# Reading the interface of a minibinder and a MarR family regulator

The starting design is a 90-residue minibinder that rests its second and third helices against a largely helical surface of its target, a MarR family transcriptional regulator from Streptomyces. All structures here are modeled, so every effect on binding is a prediction, not a measurement.

Starting design: MNVPEAKRLILRARRKGLEAAAEEDFEEVERALRTLSDIFAWLLRQLRATDDERRIKAYLEMALLAFEAHKEVLDEGERRAEEARRRRGQ

Target: MPSPSPYPELETLQQRISKLPHLKQNVVMTYAILGGLEHSVERTAADLAELIGVPAPHFSRARRELADAGWLEHTHSEGQVKFYRLGDTATGRKIVVPLRTRPTA

A model of the two together, with the target as the first chain:
């Protein structure tokens, strides 16, 4: 039984994205939940928009803006379909919440 | 555990965590956050184990709910901890 525990990285990511608009937070977290911290997320924009429950144009614009800001990184394409993972903004940023004031140890 | 049970447990942990934060019971806030983390970890395991689109959608919705609940409890706990620190330092 696989039993990975990626939540500490997701908790850190959660804090980093807290100032993004809600749609963008959901897009980043969807990529993270689907393994985007570790590898390319092999789903199309249409699939991801449907999974999140937003119109595809809204998803695509949010994804483009997130990629421009470094939250997502284009990994490869299959024809005209682009695939992404989480980018350097998501993975390499400082923890913004002081440890001493955090309720969780 | 199943999806309806996960939803119920997420909402309960959120409620308890927010109540604990308001009472500045930071130990109880931490317990609520741990519960949400455990449920989230379970949901991630389910997502990795299934190819069924209906299950993937249900698990993803619950994972986002748990993520949002964890953020709400953490933010409120941190706000109340900061207020408590300011009272001590002011």
């Amino acid at each position: 039984m696989p039993s990975p525990s990626p939540y500490p990285e997701l908790e850190t990511l959660q804090q980093r994205i807290s100032k993004l608009p809600h749609l963008k937070q959901n897009v980043v977290m969807t990529y993270a939940i689907l393994g985007g911290l570790e590898h390319s997320v092999e789903r199309t924009a249409a699939d991801l928009a449907e999974l999140i429950g937003v119109p595809a144009p809204h998803f695509s614009r949010a994804r483009r803006e997130l990629a421009d800001a470094g939250w997502l990184e284009h990994t490869h394409s299959e024809g005209q379909v682009k695939f992404y993972r989480l980018g350097d903004t998501a993975t390499g940023r400082k923890i913004v919440v002081p440890l001493r004031t955090r309720p969780t140890a | 555990m199943n999806v309806p049970e996960a939803k119920r447990l997420i909402l309960r942990a959120r409620r308890k965590g927010l109540e604990a934060a308001a009472e500045e019971d930071f130990e109880e806030v931490e317990r609520a956050l741990r519960t949400l983390s455990d449920i989230f970890a379970w949901l991630l395991r389910q997502l990795r184990a299934t190819d069924d689109e209906r299950r993937i959608k249900a698990y993803l919705e619950m994972a986002l709910l748990a993520f949002e609940a964890h953020k709400e409890v953490l933010d409120e706990g941190e706000r109340r901890a900061e207020e408590a620190r300011r009272r001590r330092g002011q």

On binder helix 2, Phe40 and Leu44 lie against target Ile33, and Arg48 pairs with target Glu38. Helix 3 brings Leu60, Ala63 and Leu64 to the same isoleucine. Toward one end of that helix, Glu53 pairs with target Arg43; toward the other, Phe67, His70 and Lys71 gather around target Gln14. This is our first working design, the one against which each mutation is made and judged until something better replaces it.

## I56Y

Binder Ile56, on helix 3, only grazes target Arg43 and Leu51. Is predicted binding diminished in the I56Y design?

Yes, it is diminished. The tyrosine design has no reliable modeled placement, so its contacts cannot be read. Perhaps the ring is too bulky for this spot. Ile56 stays.

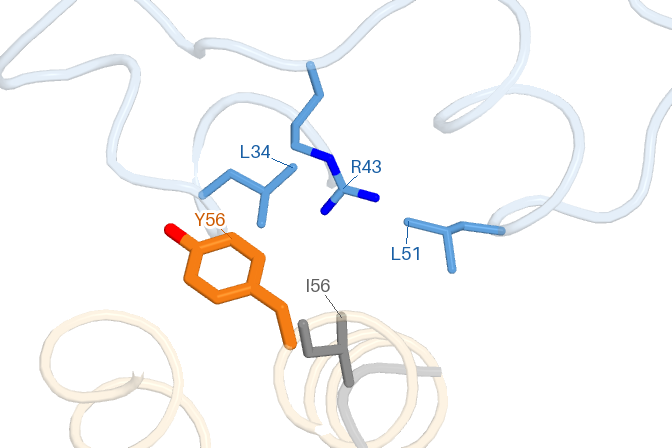
I56Y near target Leu34, Arg43 and Leu51, with the old side chain in gray, the new one in orange and target residues in blue. Only one of the repeated predictions is pictured each time, with dashes for its possible hydrogen bonds; the text goes by what most predictions agree on, which may be fewer bonds.

## F26Y

Binder Phe26, on helix 2, has no lasting contact with the target. Would ordering F26Y give us a better binder?

No, the prediction is an equivalent binder. Tyr26 is just as unengaged, which probably explains the tie, although the binder shifts and its Leu44 meets target Tyr7. We keep Phe26.

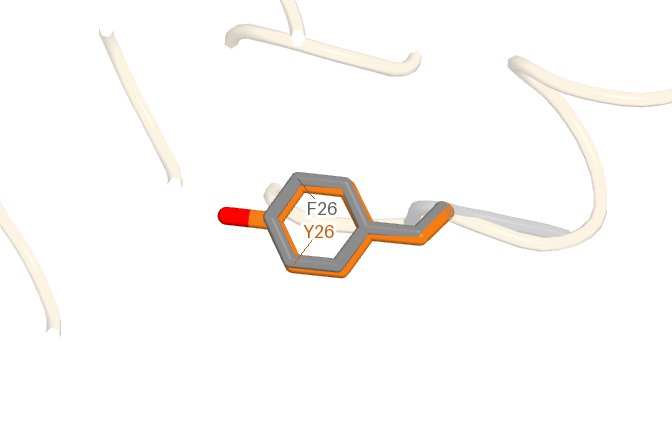
F26Y, with the old binder laid onto the new pose and no target residue near enough to draw.

## E61R

Binder Glu61, on helix 3, makes no consistent target contact. With arginine there, does the design bind less or more avidly?

Far more avidly, by prediction, and E61R enters the working design. Arg61 hydrogen-bonds to the backbone of target Glu50 and Leu51. The binder resettles, bringing its Phe40 against target Met29 and its Leu60 and Leu64 against target Ile52. Arginine can donate hydrogen bonds to backbone carbonyls, as glutamate cannot, and this anchor plausibly supports the added packing.

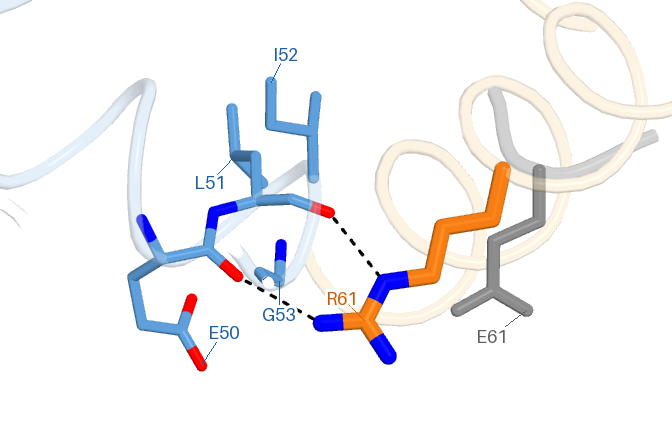
E61R beside target Glu50, Leu51, Ile52 and Gly53.

## E53I

Binder Glu53, on helix 3, forms a salt bridge with target Arg43 but also sits near the like charge of target Asp47. Had this been isoleucine, would the binder hold on more firmly?

No, it is expected to hold less firmly. Ile53 leans on target Leu51, but that contact and the relief from repulsion apparently do not repay the lost salt bridge. Glu53 remains.

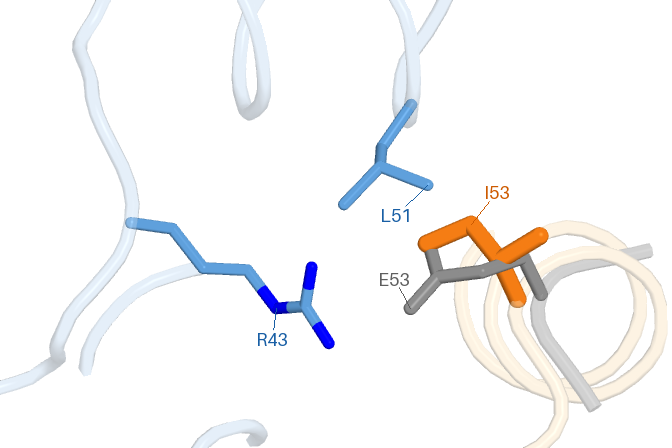
E53I with target Arg43 and Leu51.

## L64K

Binder Leu64, on helix 3, nestles against target Asn26, Ile33 and Ile52. What happens to binding if we go with L64K?

Predicted binding gets much weaker, and no dependable arrangement of the complex emerges. The likely cost is stripping water from a charged group to put it between the target's isoleucines. Leucine stays.

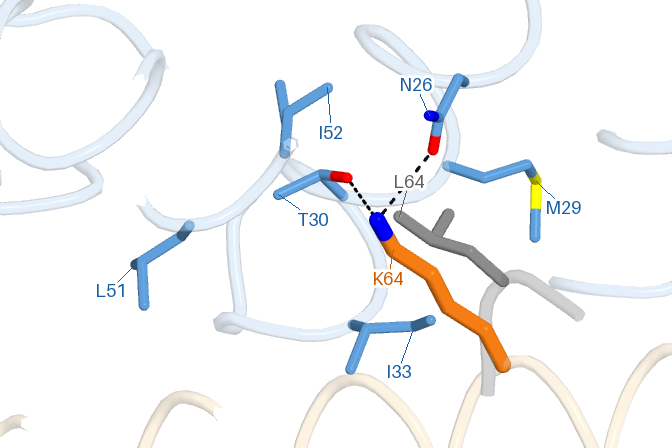
L64K among target Asn26, Met29, Thr30, Ile33, Leu51 and Ile52.

## K57R

On helix 3, binder Lys57 forms a salt bridge with target Glu50 and lies along target Leu51. Is binding diminished in the K57R design?

Yes, modeled binding is diminished. Arg57 keeps both interactions, so the local contacts do not explain the drop. Farther away, binder Phe40 loses target Met29, which may mean the broader side chain disturbs the fit. We retain Lys57.

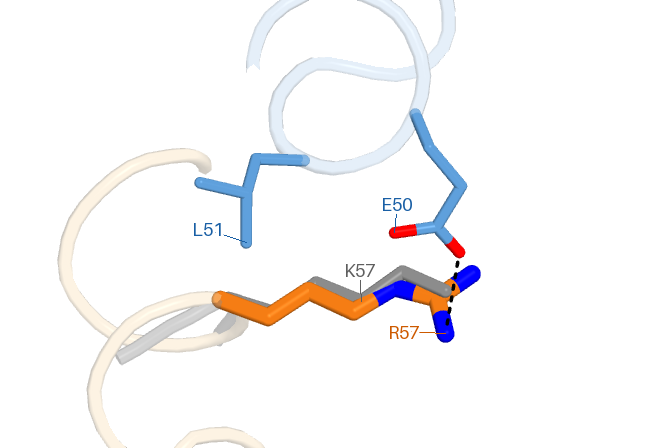
K57R next to target Glu50 and Leu51.

## E53D

E53D shortens binder Glu53, the partner of target Arg43, by one methylene while preserving its charge. Would ordering it give us a better binder?

No, a far worse one is predicted. Asp53 still pairs with Arg43, but binder Phe40 parts from target Met29 and binder Phe67 from target Ile17. Holding the bridge with a shorter arm may compromise packing elsewhere. Together with E53I, this suggests that both charge and reach matter, and glutamate stays.

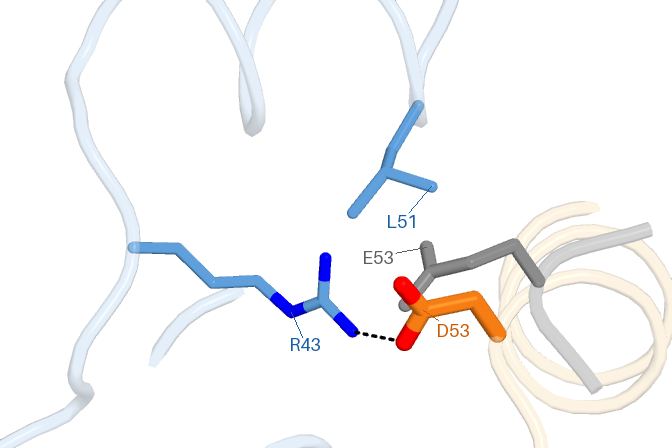
E53D with target Arg43 and Leu51.

## H70A

Binder His70, on helix 3, hydrogen-bonds to target Gln14. Had it been trimmed to alanine, would the binder grip more firmly?

No, the computed grip is less firm. Ala70 scarcely reaches Gln14, and the contact between binder Phe40 and target Met29 disappears. A methyl group cannot replace the hydrogen bond, which probably accounts for the loss. His70 is kept.

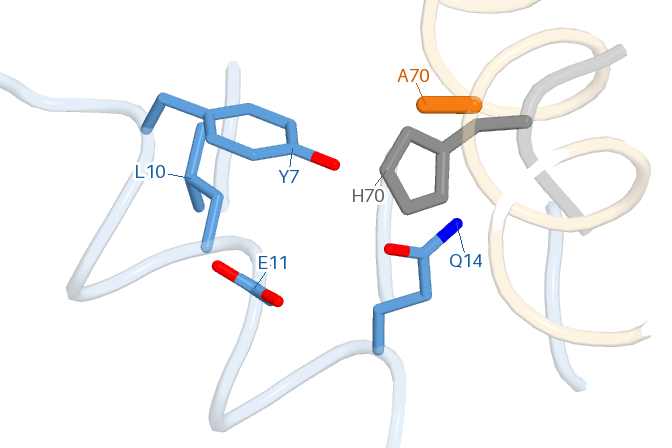
H70A near target Tyr7, Leu10, Glu11 and Gln14.

## L64E

L64E puts a negative charge where binder Leu64 meets target Asn26, Ile33 and Ile52. What does that do to binding?

It is predicted to get much weaker, leaving no trustworthy pose to inspect. Since lysine fares badly too, the trouble seems to be burying a charge of either sign. The working design keeps Leu64.

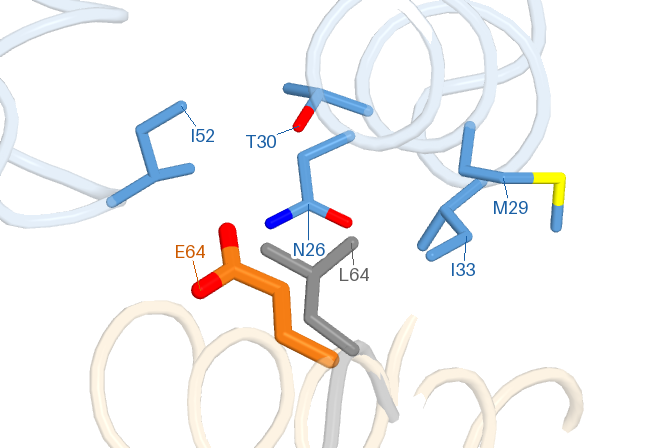
L64E laid onto the earlier design's pose, with target Asn26, Met29, Thr30, Ile33 and Ile52.

## R48M

Binder Arg48, on helix 2, makes a salt bridge with target Glu38. Is binding diminished when methionine takes its place?

Yes, the prediction is diminished binding. Met48 merely brushes target Tyr7. Methionine is long and flexible but uncharged, so the missing attraction to Glu38 is the likely cause. Arg48 stays.

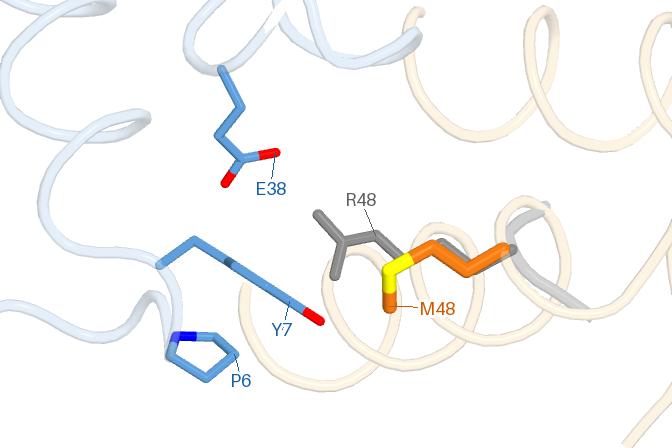
R48M near target Pro6, Tyr7 and Glu38.

## E68H

Binder Glu68, on helix 3, hydrogen-bonds to target Asn26. Would ordering E68H give us a better binder than we have now?

Yes, a better binder is predicted, and E68H joins E61R in the working design. His68 keeps the bond to Asn26 and also rests against target His22. Nearby, the backbone of binder Phe67 bonds to target Gln14, and binder Lys71 reaches target Ser18. Histidine probably helps by combining a polar group with a flat packing surface.

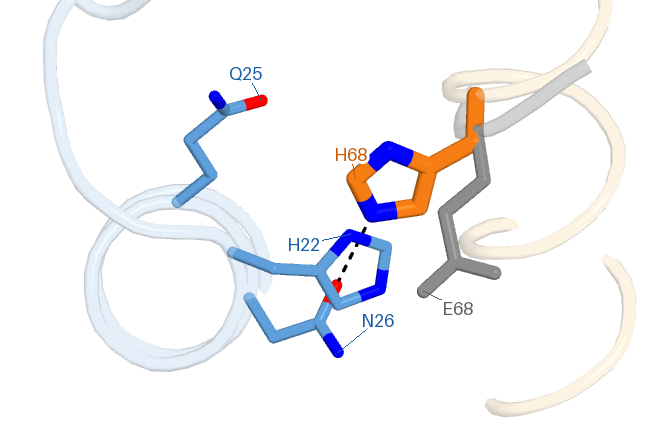
E68H beside target His22, Gln25 and Asn26.

## F67Y

Binder Phe67, on helix 3, lies against target Gln14, Ile17 and Met29, with its backbone hydrogen-bonded to Gln14. Had it been tyrosine, would the binder hold on more firmly?

No, about as firmly as before in the model. Tyr67 keeps the packing and adds a hydrogen bond to target Gln25, but loses the backbone bond. Among other adjustments, binder Leu64 leaves target Met29 and Ile33. Gains and losses seem to cancel, and Phe67 remains.

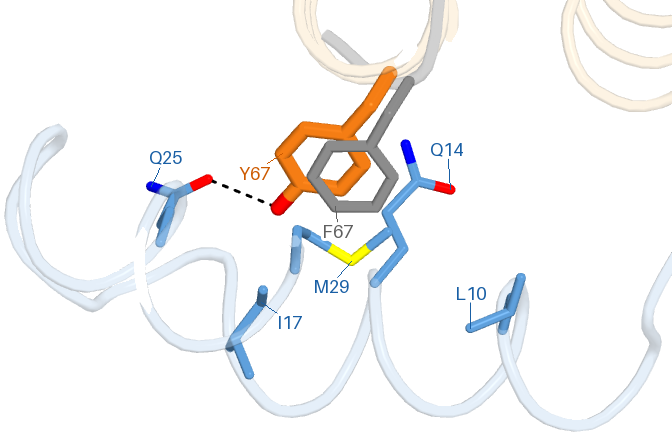
F67Y among target Leu10, Gln14, Ile17, Gln25 and Met29.

## K71T

Binder Lys71, on helix 3, stretches along target Gln14 and Ser18. What happens to binding if we go with K71T?

Predicted binding improves, so K71T is carried forward. Thr71 hydrogen-bonds to Gln14, while the backbone of binder Phe67 gives up its bond to that residue. A short hydroxyl-bearing side chain may engage the glutamine at less cost in flexibility than a long lysine.

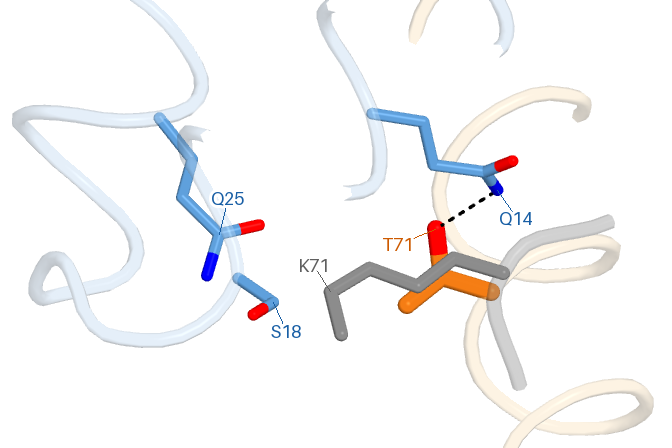
K71T with target Gln14, Ser18 and Gln25.

## L47I

Binder Leu47, on helix 2, makes only glancing contact with target Ile33. Is binding diminished in the L47I design?

No, it is computed to be undiminished. Ile47 skims target Ile33 and Leu34, while binder Leu64 loses target Met29. Exchanging similar hydrophobic residues probably matters little with so light a contact. With no gain, Leu47 stays.

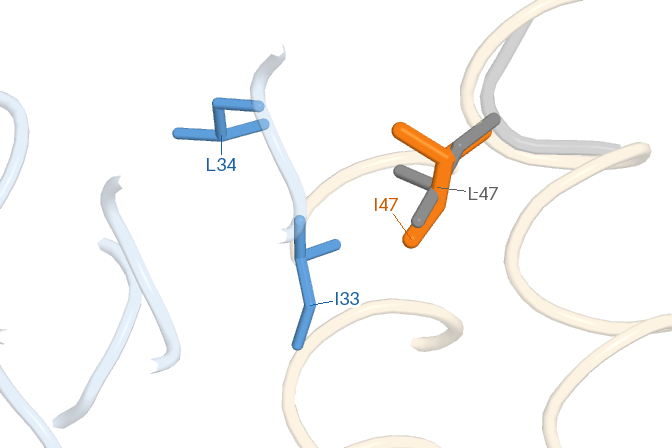
L47I near target Ile33 and Leu34.

## I56R

In the working design, binder Ile56 now sits against target Leu51. Would ordering I56R give us a better binder?

No, the expected result is a far worse binder. Arg56 loses that packing and brings a positive charge close to target Arg43, where repulsion is likely. Taken with I56Y, this points to a preference for a compact nonpolar side chain, and we keep isoleucine.

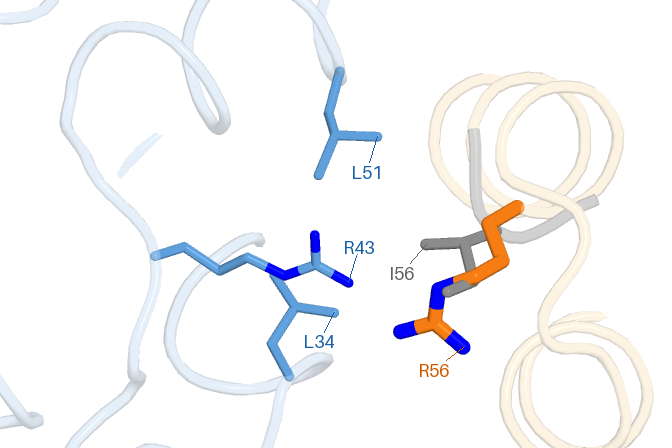
I56R with target Leu34, Arg43 and Leu51.

## A41G

Binder Ala41, on helix 2, is just within reach of target Pro6. Does the A41G design bind less or more avidly than the working design?

Equally avidly, as modeled. Gly41 has only a faint contact with target Tyr7. The alanine methyl apparently contributes little to the interface, and the mutation is not carried forward.

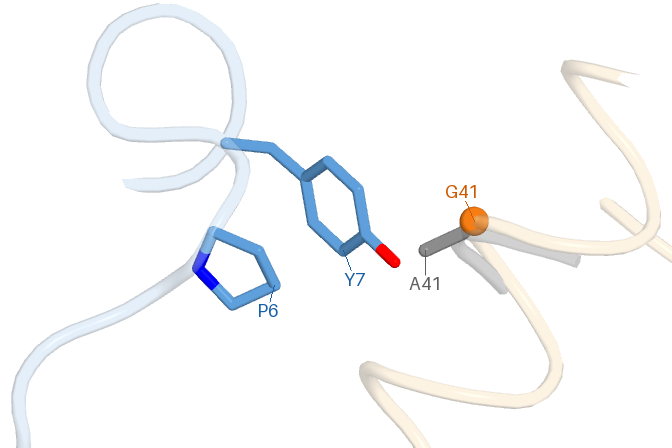
A41G near target Pro6 and Tyr7.

## L64D

Binder Leu64 currently fits against target Asn26, Met29, Ile33 and Ile52. Had it been aspartate, would the binder hold the target more firmly?

No, far less firmly by prediction, and the binder cannot be placed with any certainty. As with lysine and glutamate, a charge probably cannot stand in for leucine on this mostly nonpolar patch. Leu64 remains.

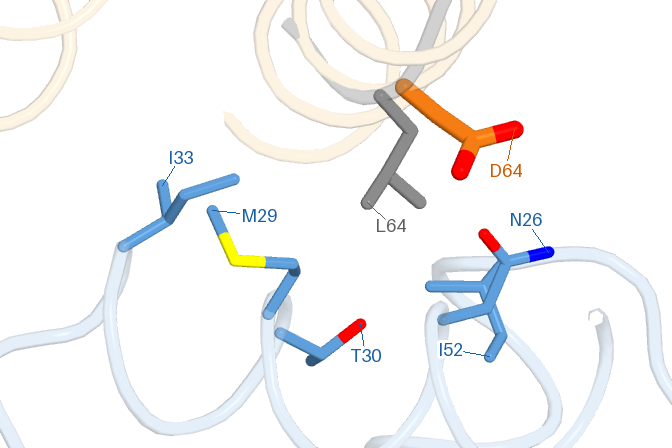
L64D laid onto the earlier design's pose, with target Asn26, Met29, Thr30, Ile33 and Ile52.

## L60Y

Binder Leu60, on helix 3, tucks among target Thr30, Ile33, Leu51 and Ile52. What happens to binding with tyrosine there?

Modeled binding gets weaker. Tyr60 gains a hydrogen bond to Thr30 but loses Ile52, and the binder moves. Although some packing is added elsewhere, binder Arg61 loses its bonds to the target backbone, and binder Leu64 leaves target Asn26. The larger ring seems to displace more valuable interactions than it creates, so Leu60 stays.

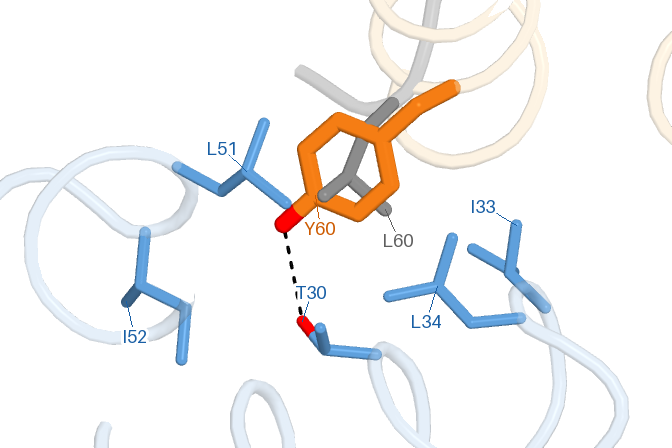
L60Y among target Thr30, Ile33, Leu34, Leu51 and Ile52.

## F67Y

With Thr71 in place, binder Phe67 still contacts target Gln14, Ile17 and Met29 but has no backbone bond to Gln14. Is binding diminished by F67Y in this setting?

No, predicted binding is about the same. Tyr67 keeps those contacts and hydrogen-bonds to target Gln25, which binder His68 now touches too. The new bond may only repay the hydroxyl's lost bonds to water. Phe67 is retained.

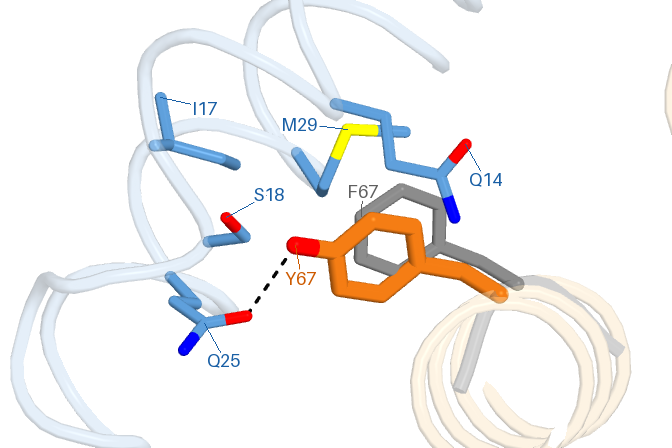
F67Y with target Gln14, Ile17, Ser18, Gln25 and Met29.

## The resulting design and what the target favors

The best design overall is E61R/E68H/K71T. It is predicted to bind far better than the starting design, and its interface is modeled with confidence.

Final design: MNVPEAKRLILRARRKGLEAAAEEDFEEVERALRTLSDIFAWLLRQLRATDDERRIKAYLRMALLAFHAHTEVLDEGERRAEEARRRRGQ

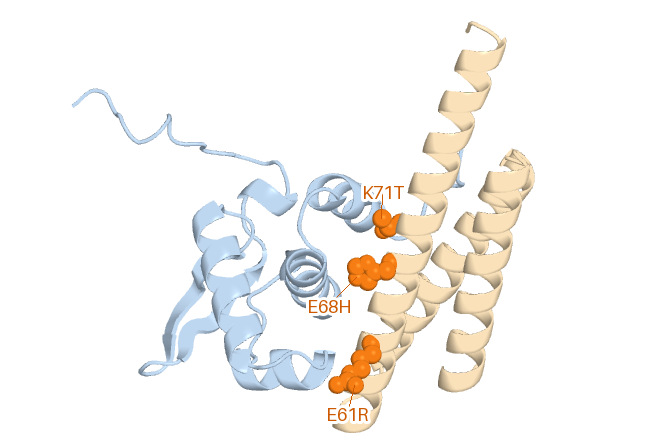
The whole final complex, with the target in pale blue, the binder in pale orange and the side chains of E61R/E68H/K71T as orange spheres.

The predictions favor a nonpolar center carried mainly by binder helix 3. Leucines at 60 and 64 cover the patch formed by target Met29, Ile33, Leu51 and Ile52, flanked by a compact Ile56 and an aromatic ring at 67, where phenylalanine and tyrosine do equally well. Binder Phe40 and Leu44 add packing from helix 2, though no mutation tests them.

Around that center, the predictions favor polar side chains of suitable length. The largest gain comes from binder Arg61, which reaches the backbone of target Glu50 and Leu51. Binder Glu53 suits target Arg43, and binder Lys57 suits target Glu50. Arginine also beats methionine at binder position 48, although its bridge to target Glu38 is not among the final contacts. Farther along helix 3, binder His68 engages target His22 and Asn26, while binder His70 and Thr71 hydrogen-bond to target Gln14.

In the binder, the predictions argue against a charge at 64, arginine or tyrosine at 56, tyrosine at 60, and removing the polar groups at 53 or 70. Even the charge-preserving E53D and K57R weaken predicted binding, so a surviving salt bridge is no assurance of a good fit. The modest changes at 26, 41 and 47, which have little or no target contact, leave it about where it is.